Interviewer: The target is a Tat pathway signal protein from Alphaproteobacteria: MHTLRLSRKSLISLAVAAALAAPLASASPTAIGRYKDWSVFTDTANGETICYAATQATDKAPRAADHGDVWFYVTNWKSGRARNQPSMKVGYELREDLAPKASVGRSSWALFGVGREAFADDSDDSRIVSALRKGSELRVEAVSKRNTQVAYHFSLSGSAAAIDKASAICR

The starting minibinder is: MNYEELSKELLEVLKDFSPEFKERVEKYKKENVEKMESEAIKAKRLRRIIFILKKIAAFKSEDELIELIKK

Modelled complex:
């Protein structure tokens, strides 16, 4: 039976691995390094390299709510499609008609929530990232689709080094 | 930006996606967005679609993007 040689390797690999709609991302990210409270990763999406600095929320309010994983990112595309793009991802759906608010020290910006993610207007990206590099703590306030008011804090310890590393890799 | 200007921007953004995906987005626009109550609501919906495609697309499959667009 010649199918056994092809079917063991090809059928299992092709049927299972290719059919797993597992990757919401195109491939598993590669960890590059840790910079205090921030980490740097690379990944491949649609044949294109992305490089990002990331940190998890250090404090999540209200404590009783199921926030899921809460991450803040600064992302680069090697193509230049986006450079130092800040964003947040949460474990729940955001209420899109109530803009999240990002704050660093005395500066604040409205974000735009879509699904489980929040982004800034393009005109604010560079100012937000400059504040992330210089500040000590980022606060993000948001409202879930279930009308829960939430607040997250992120350490900015190591942010400048991580952001610069990610930018350099995707230069 | 008014609806006409946003429609032009949407076409520009869609150049980076497959022809099939472009057709799916244009179908949704024609069948759903164009039926919304006011020009302001239609424009807000197009702005949301453009934002998704410009800011989020890197992290999502085309099927996932269509689901986000329709929400």
């Amino acid at each position: 039976m010649h199918t056994l040689r092809l079917s063991r390797k090809s059928l299992i690999s092709l049927a299972v691995a290719a059919a797993l709609a597992a990757p919401l991302a195109s491939a598993s990210p590669t960890a590059i390094g840790r910079y205090k409270d921030w980490s740097v990763f690379t990944d491949t999406a649609n044949g294109e390299t992305i490089c990002y600095a990331a940190t998890q929320a250090t404090d999540k309010a209200p404590r009783a709510a199921d926030h899921g994983d809460v991450w803040f990112y600064v992302t680069n595309w090697k193509s230049g499609r986006a450079r130092n793009q800040p964003s947040m991802k949460v474990g729940y759906e955001l209420r899109e008609d109530l803009a999240p608010k990002a704050s660093v020290g005395r500066s604040s910006w409205a974000l735009f929530g879509v699904g489980r993610e929040a982004f800034a207007d393009d005109s604010d990206d560079s100012r937000i990232v400059s504040a992330l590099r210089k500040g000590s703590e980022l606060r993000v306030e948001a409202v879930s689709k279930r009308n829960t008011q939430v607040a997250y804090h992120f350490s900015l310890s190591g942010s400048a080094a991580a952001i610069d590393k990610a930018s350099a890799i995707c230069r | 930006m008014n609806y006409e200007e946003l429609s032009k921007e949407l076409l520009e953004v869609l150049k980076d996606f497959s022809p099939e995906f472009k057709e799916r987005v244009e179908k949704y626009k024609k069948e759903n967005v164009e039926k919304m109550e006011s020009e302001a609501i239609k424009a807000k919906r197009l702005r949301r679609i453009i934002f998704i495609l410009k800011k989020i697309a890197a992290f999502k499959s085309e099927d996932e993007l269509i689901e986000l667009i329709k929400k």

Designer: All structures and binding outcomes here come from computation, not measurement.

Interviewer: Could A57G/F59L boost the binder's affinity?

Designer: Yes, a boost is predicted, and this becomes the parent sequence. In binder helix 3, Phe59 rests on target Thr75, whereas Leu59 meets target Trp77. Position 57, previously without a steady contact, now grazes target Arg81. Leucine may fit better beside the tryptophan ring, but either substitution could be responsible.

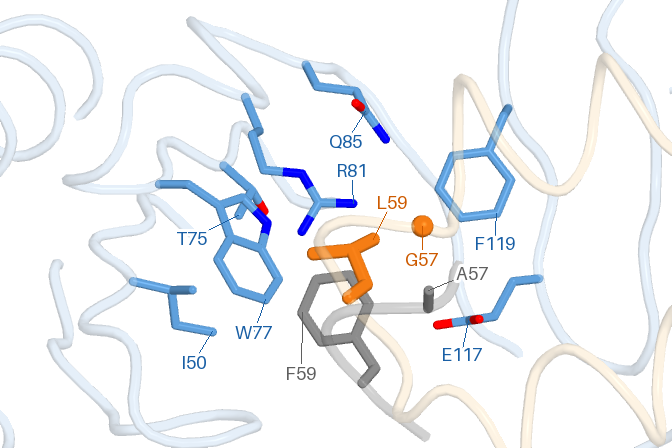
F59L and A57G, old side chains gray and new ones orange, with target residues including Thr75, Trp77 and Arg81 in blue. The close-ups each come from a single predicted structure, whose polar contacts are dashed; only those that persist from model to model count as bonds in the text.

Interviewer: Is D16H/K60Y favourable or unfavourable?

Designer: Unfavourable, by prediction. In the parent sequence, Asp16 brushes target Arg81, and loop residue Lys60 forms a salt bridge with target Glu117. Losing that charge pair might matter, but this design cannot be placed reliably on the target, so the cause is unclear.

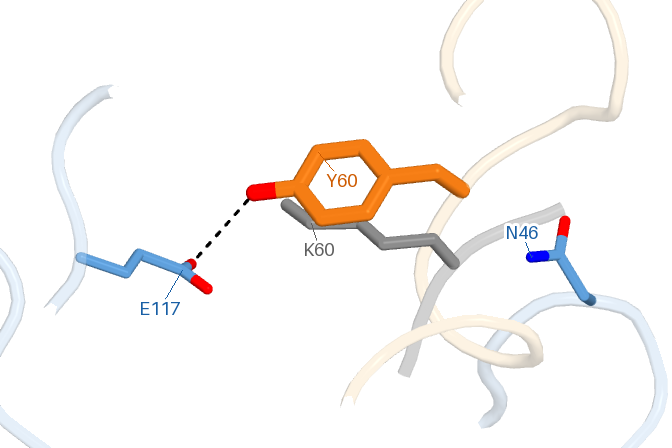
K60Y beside target Asn46 and Glu117.

Interviewer: Does S61D/L68N make it a weaker binder?

Designer: Yes, weaker in the model. Binder position 61 still skims target Asn46, and position 68 in helix 4 still lies against target Val114. The contacts explain little, though polar asparagine may suit valine less well than leucine does.

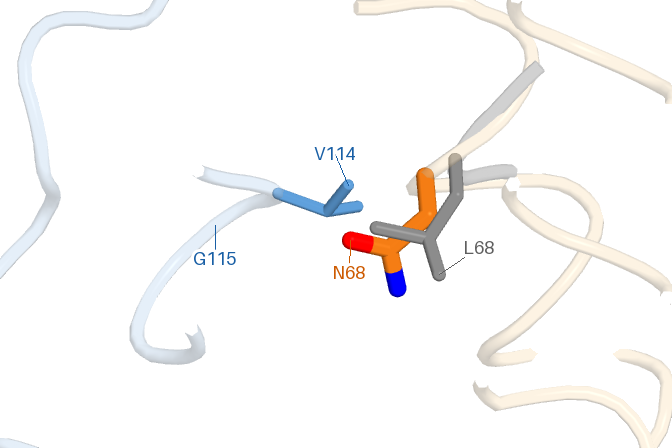
L68N beside target Val114 and Gly115.

Interviewer: Is S61L/L68A a neutral change?

Designer: No, it is predicted to be very detrimental, and no dependable pose emerges. Binder Ser61 has only a glancing contact with target Asn46, so shortening Leu68, which covers target Val114, is a plausible but unseparated cause.

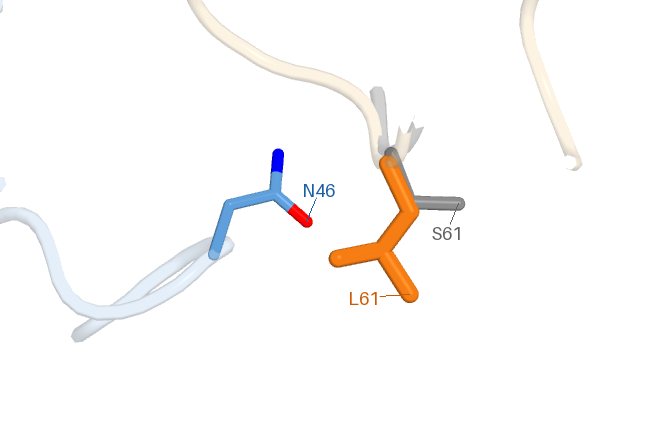
S61L near target Asn46, with the variant laid onto the earlier design's pose.

Interviewer: What is the net effect of L11A/I56A?

Designer: A predicted gain, and both substitutions carry forward. Binder position 11 has no steady target contact either way. Ala56 keeps isoleucine's contact with target Phe119, while neighbouring Gly57 gains a backbone hydrogen bond to target Asn46. A smaller side chain may let helix 3 settle better.

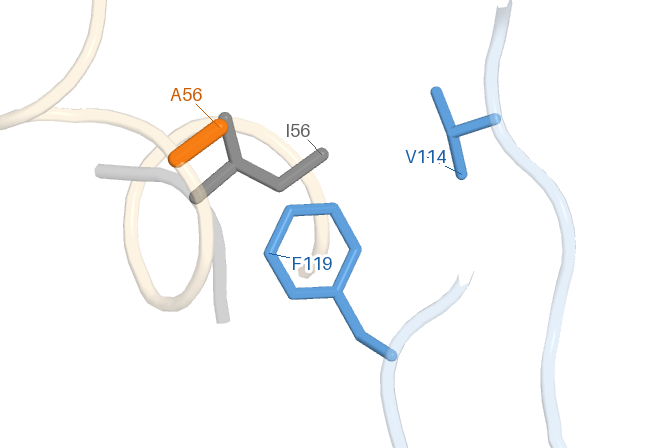
I56A beside target Val114 and Phe119.

Interviewer: How would you characterise L53W/K55R?

Designer: Predicted binding suffers greatly, with no reliable placement. Binder Lys55 normally lies along target Gln85 and Phe119, hydrogen-bonds to the Ala120 backbone, and pairs with Asp122 and Asp125. Arginine keeps the charge but may not fit there. Alternatively, tryptophan may crowd the spot where binder Leu53 just reaches target Trp77.

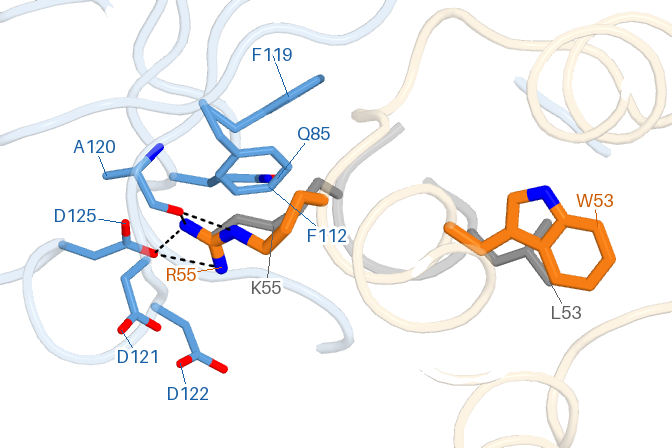
K55R and L53W with target Gln85, Phe119, Asp122 and Asp125.

Interviewer: Could R48N/A56L strengthen binding?

Designer: No, a large drop is expected, and the pose is uncertain. Asparagine cannot reproduce binder Arg48's salt bridge to target Glu96, and leucine puts bulk back against target Phe119. Either could hurt.

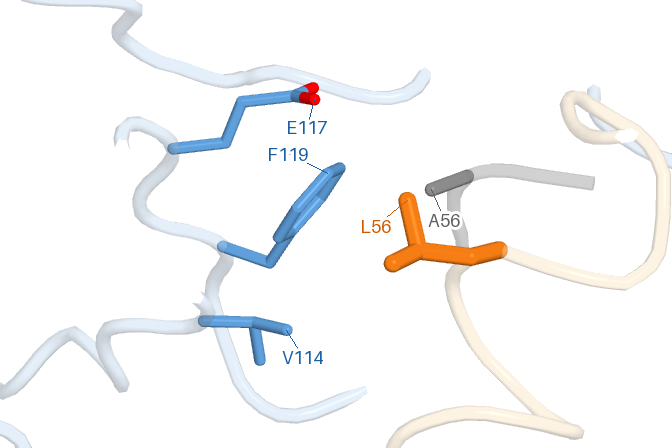
A56L with target Val114, Glu117 and Phe119.

Interviewer: Is D16H alone favourable or unfavourable?

Designer: Favourable in the prediction, so it joins the parent sequence. By now Asp16 in binder helix 1 both touches target Arg81 and forms a salt bridge with it. His16 keeps only the packing. Its ring may sit well against arginine's flat guanidinium group, outweighing the lost charge pair.

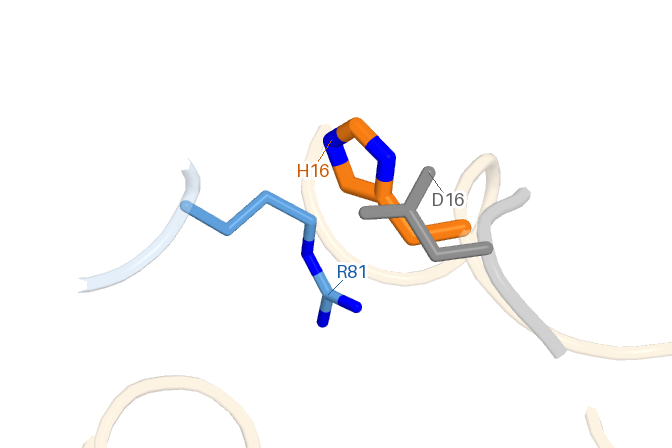
D16H beside target Arg81.

Interviewer: Does F51E/A58K/S61T/K71R weaken the binder?

Designer: Yes, it is modelled as much weaker, and the pose shifts. Binder Phe51 spans target Phe112, Val114, Phe119 and Ala120, while Glu51 retains only Phe112. Binder position 58 leaves target Glu48 and Trp77 to pair with Asp122, and binder Lys55 loses target Phe119. Thr61 meets target Asn46 and Arg71 preserves the bridge to target Glu93, so I suspect the new charges at nonpolar positions.

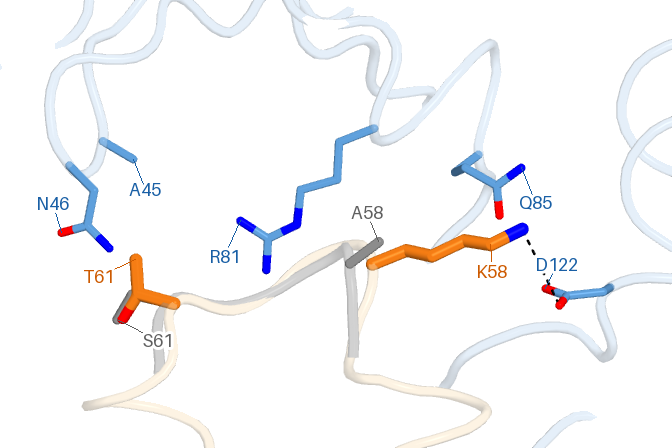
A58K and S61T with target Asn46, Arg81 and Asp122, the old binder laid onto the new pose.

Interviewer: Is I52Q/K60N neutral for binding?

Designer: No, the computed loss is severe, leaving no trustworthy pose. Glutamine puts a polar group where binder Ile52 meets target Val114, and asparagine removes the charge that pairs with target Glu117. Their effects cannot be separated.

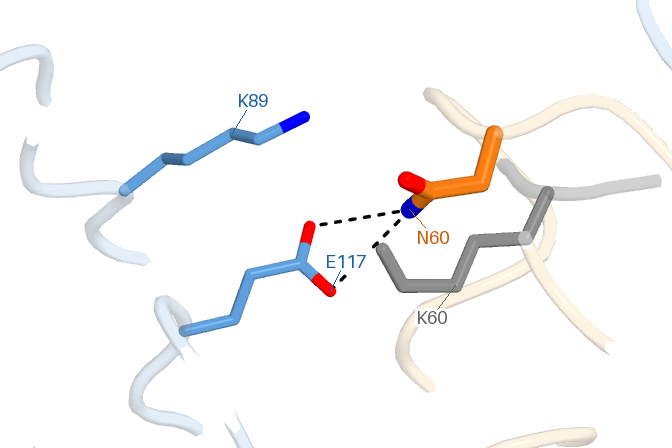
K60N with target Lys89 and Glu117.

Interviewer: What is the net effect of just A58K/S61T?

Designer: A large predicted loss. Binder Ala58 tucks against target Glu48 and Trp77, whereas Lys58 reaches Trp77, Arg81, Ala82 and Gln85. Meanwhile binder His16 loses target Arg81, Leu59 loses target Phe119, and Thr61 has no steady partner. The long lysine may gain its contacts at its neighbours' expense.

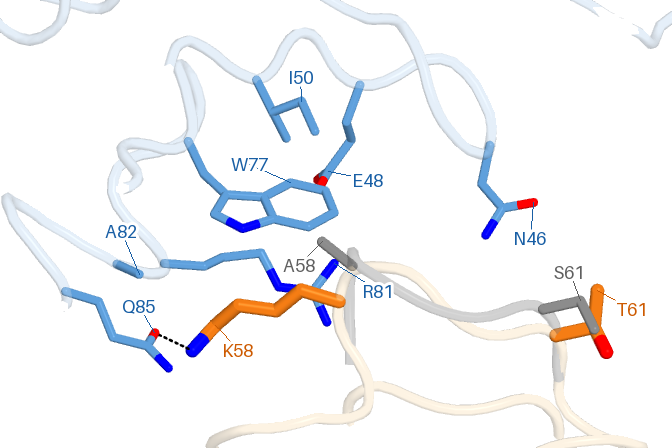
A58K and S61T with target Asn46, Trp77, Arg81 and Gln85.

Interviewer: Characterise the effect of K35N/F51E.

Designer: Strongly unfavourable in the model, with no convincing placement. Lys35 in binder helix 2 has no steady target contact, which points toward F51E. A carboxylate is probably a poor replacement for the ring covering the target's hydrophobic patch.

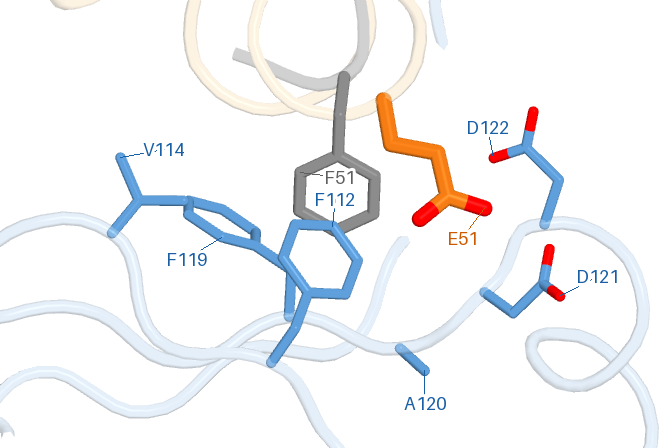
F51E with target Phe112, Val114, Phe119 and Ala120.

Interviewer: Could K60Y alone boost affinity?

Designer: Yes, predicted binding improves, and it is kept. Binder Tyr60 retains the backbone hydrogen bond to target Asn46 and swaps the salt bridge with target Glu117 for a hydrogen bond. Binder Leu59 also gains target Ile50. His16 and Tyr60 fare worse together before L11A/I56A is present, so their value appears to depend on context.

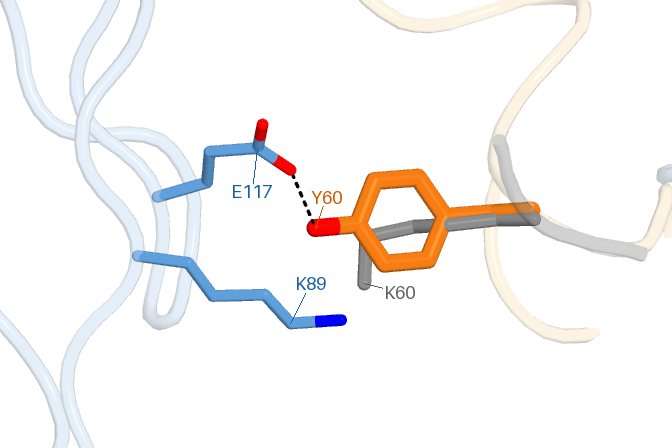
K60Y with target Lys89 and Glu117.

Interviewer: Is V33I favourable or unfavourable?

Designer: Neither; it looks neutral in the prediction, and the parent sequence stays. Neither side chain at this position in binder helix 2 makes lasting contact with the target.

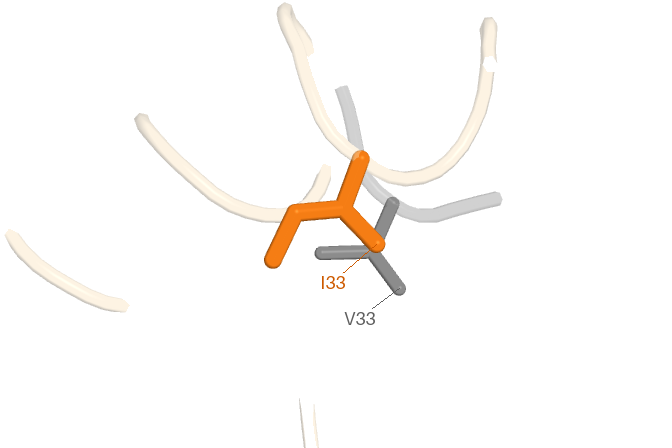
V33I, with no target residue close enough to draw.

Interviewer: Does A58K/L59K give a weaker binder?

Designer: Yes, far weaker by prediction. Binder Lys59 gains a salt bridge to target Glu117 but gives up leucine's contacts with Ile50 and Phe119. Binder Lys58 sits near the like charge of target Arg81, and Gly57 loses its bond to target Asn46. The new charge pair apparently cannot compensate.

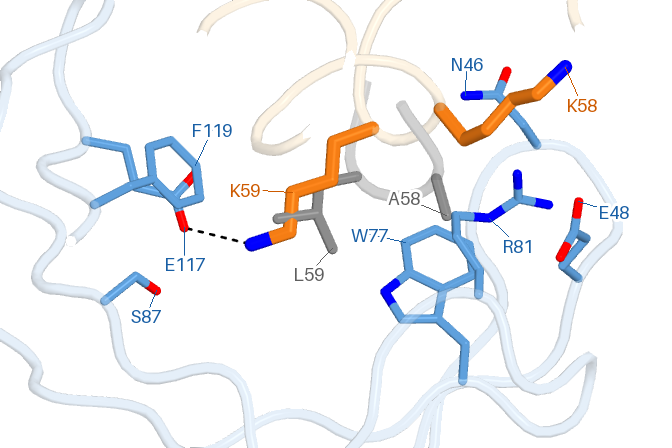
L59K and A58K with target Trp77, Arg81, Glu117 and Phe119.

Interviewer: Is A43V/R45Q/E62D/I66L a neutral change?

Designer: No, it is predicted to be beneficial, and all four carry forward. In binder helix 4, Glu62 only brushes target Asn46, while the shorter Asp62 hydrogen-bonds to it. Binder Arg48 also adds packing against target Glu96. The other three positions make no steady target contact, though they could contribute indirectly.

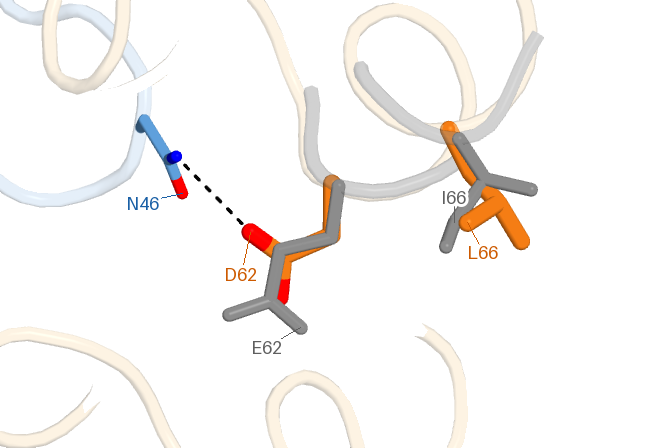
E62D and I66L with target Asn46.

Interviewer: What is the net effect of G57T/L59T?

Designer: A large computed loss. Binder Thr57 keeps the backbone bond to target Asn46, but Thr59 trades leucine's packing with target Ile50, Trp77 and Phe119 for a hydrogen bond to Glu117. Binder Tyr60 loses its own bond to that glutamate. Again, a polar contact seems a poor exchange for hydrophobic coverage here.

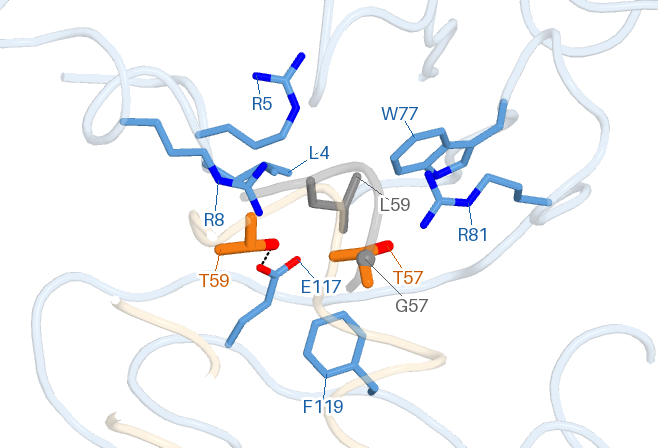
L59T and G57T with target Trp77, Arg81, Glu117 and Phe119.

Interviewer: Which design is best overall?

Designer: The one carrying L11A/D16H/A43V/R45Q/I56A/A57G/F59L/K60Y/E62D/I66L. Its modelled interface is confident, and it is predicted to bind far better than the start. Its sequence is: MNYEELSKELAEVLKHFSPEFKERVEKYKKENVEKMESEAIKVKQLRRIIFILKKAGALYSDDELLELIKK

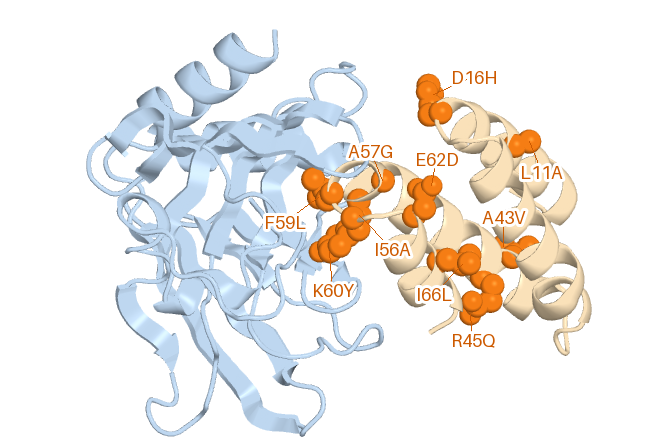
The final complex, target pale blue and binder pale orange, with side chains that differ from the start as orange spheres.

Interviewer: What does this target want from a binder?

Designer: The predictions favour a hydrophobic face on binder helix 3: aromatic Phe51 over target Phe112, Val114 and Phe119, Leu59 against target Ile50, Trp77 and Phe119, and Ile52 on target Val114, joined by Leu68 from helix 4. Small residues seem to suit binder positions 56 to 58.

Around that face, they favour positive charges at binder positions 48, 55 and 71, facing target Glu96, the Asp122 and Asp125 pair, and Glu93 respectively. Binder His16 against target Arg81 and Tyr60 at target Glu117 are the individually supported gains, while Gly57, Tyr60 and Asp62 all hydrogen-bond to target Asn46.

The warnings come from combined substitutions, so they are less certain. The predictions favour avoiding charged or polar residues at binder positions 51, 52, 59 and 68, lysine at 58, extra bulk at 53 or 56, and replacement of Arg48 or Lys55.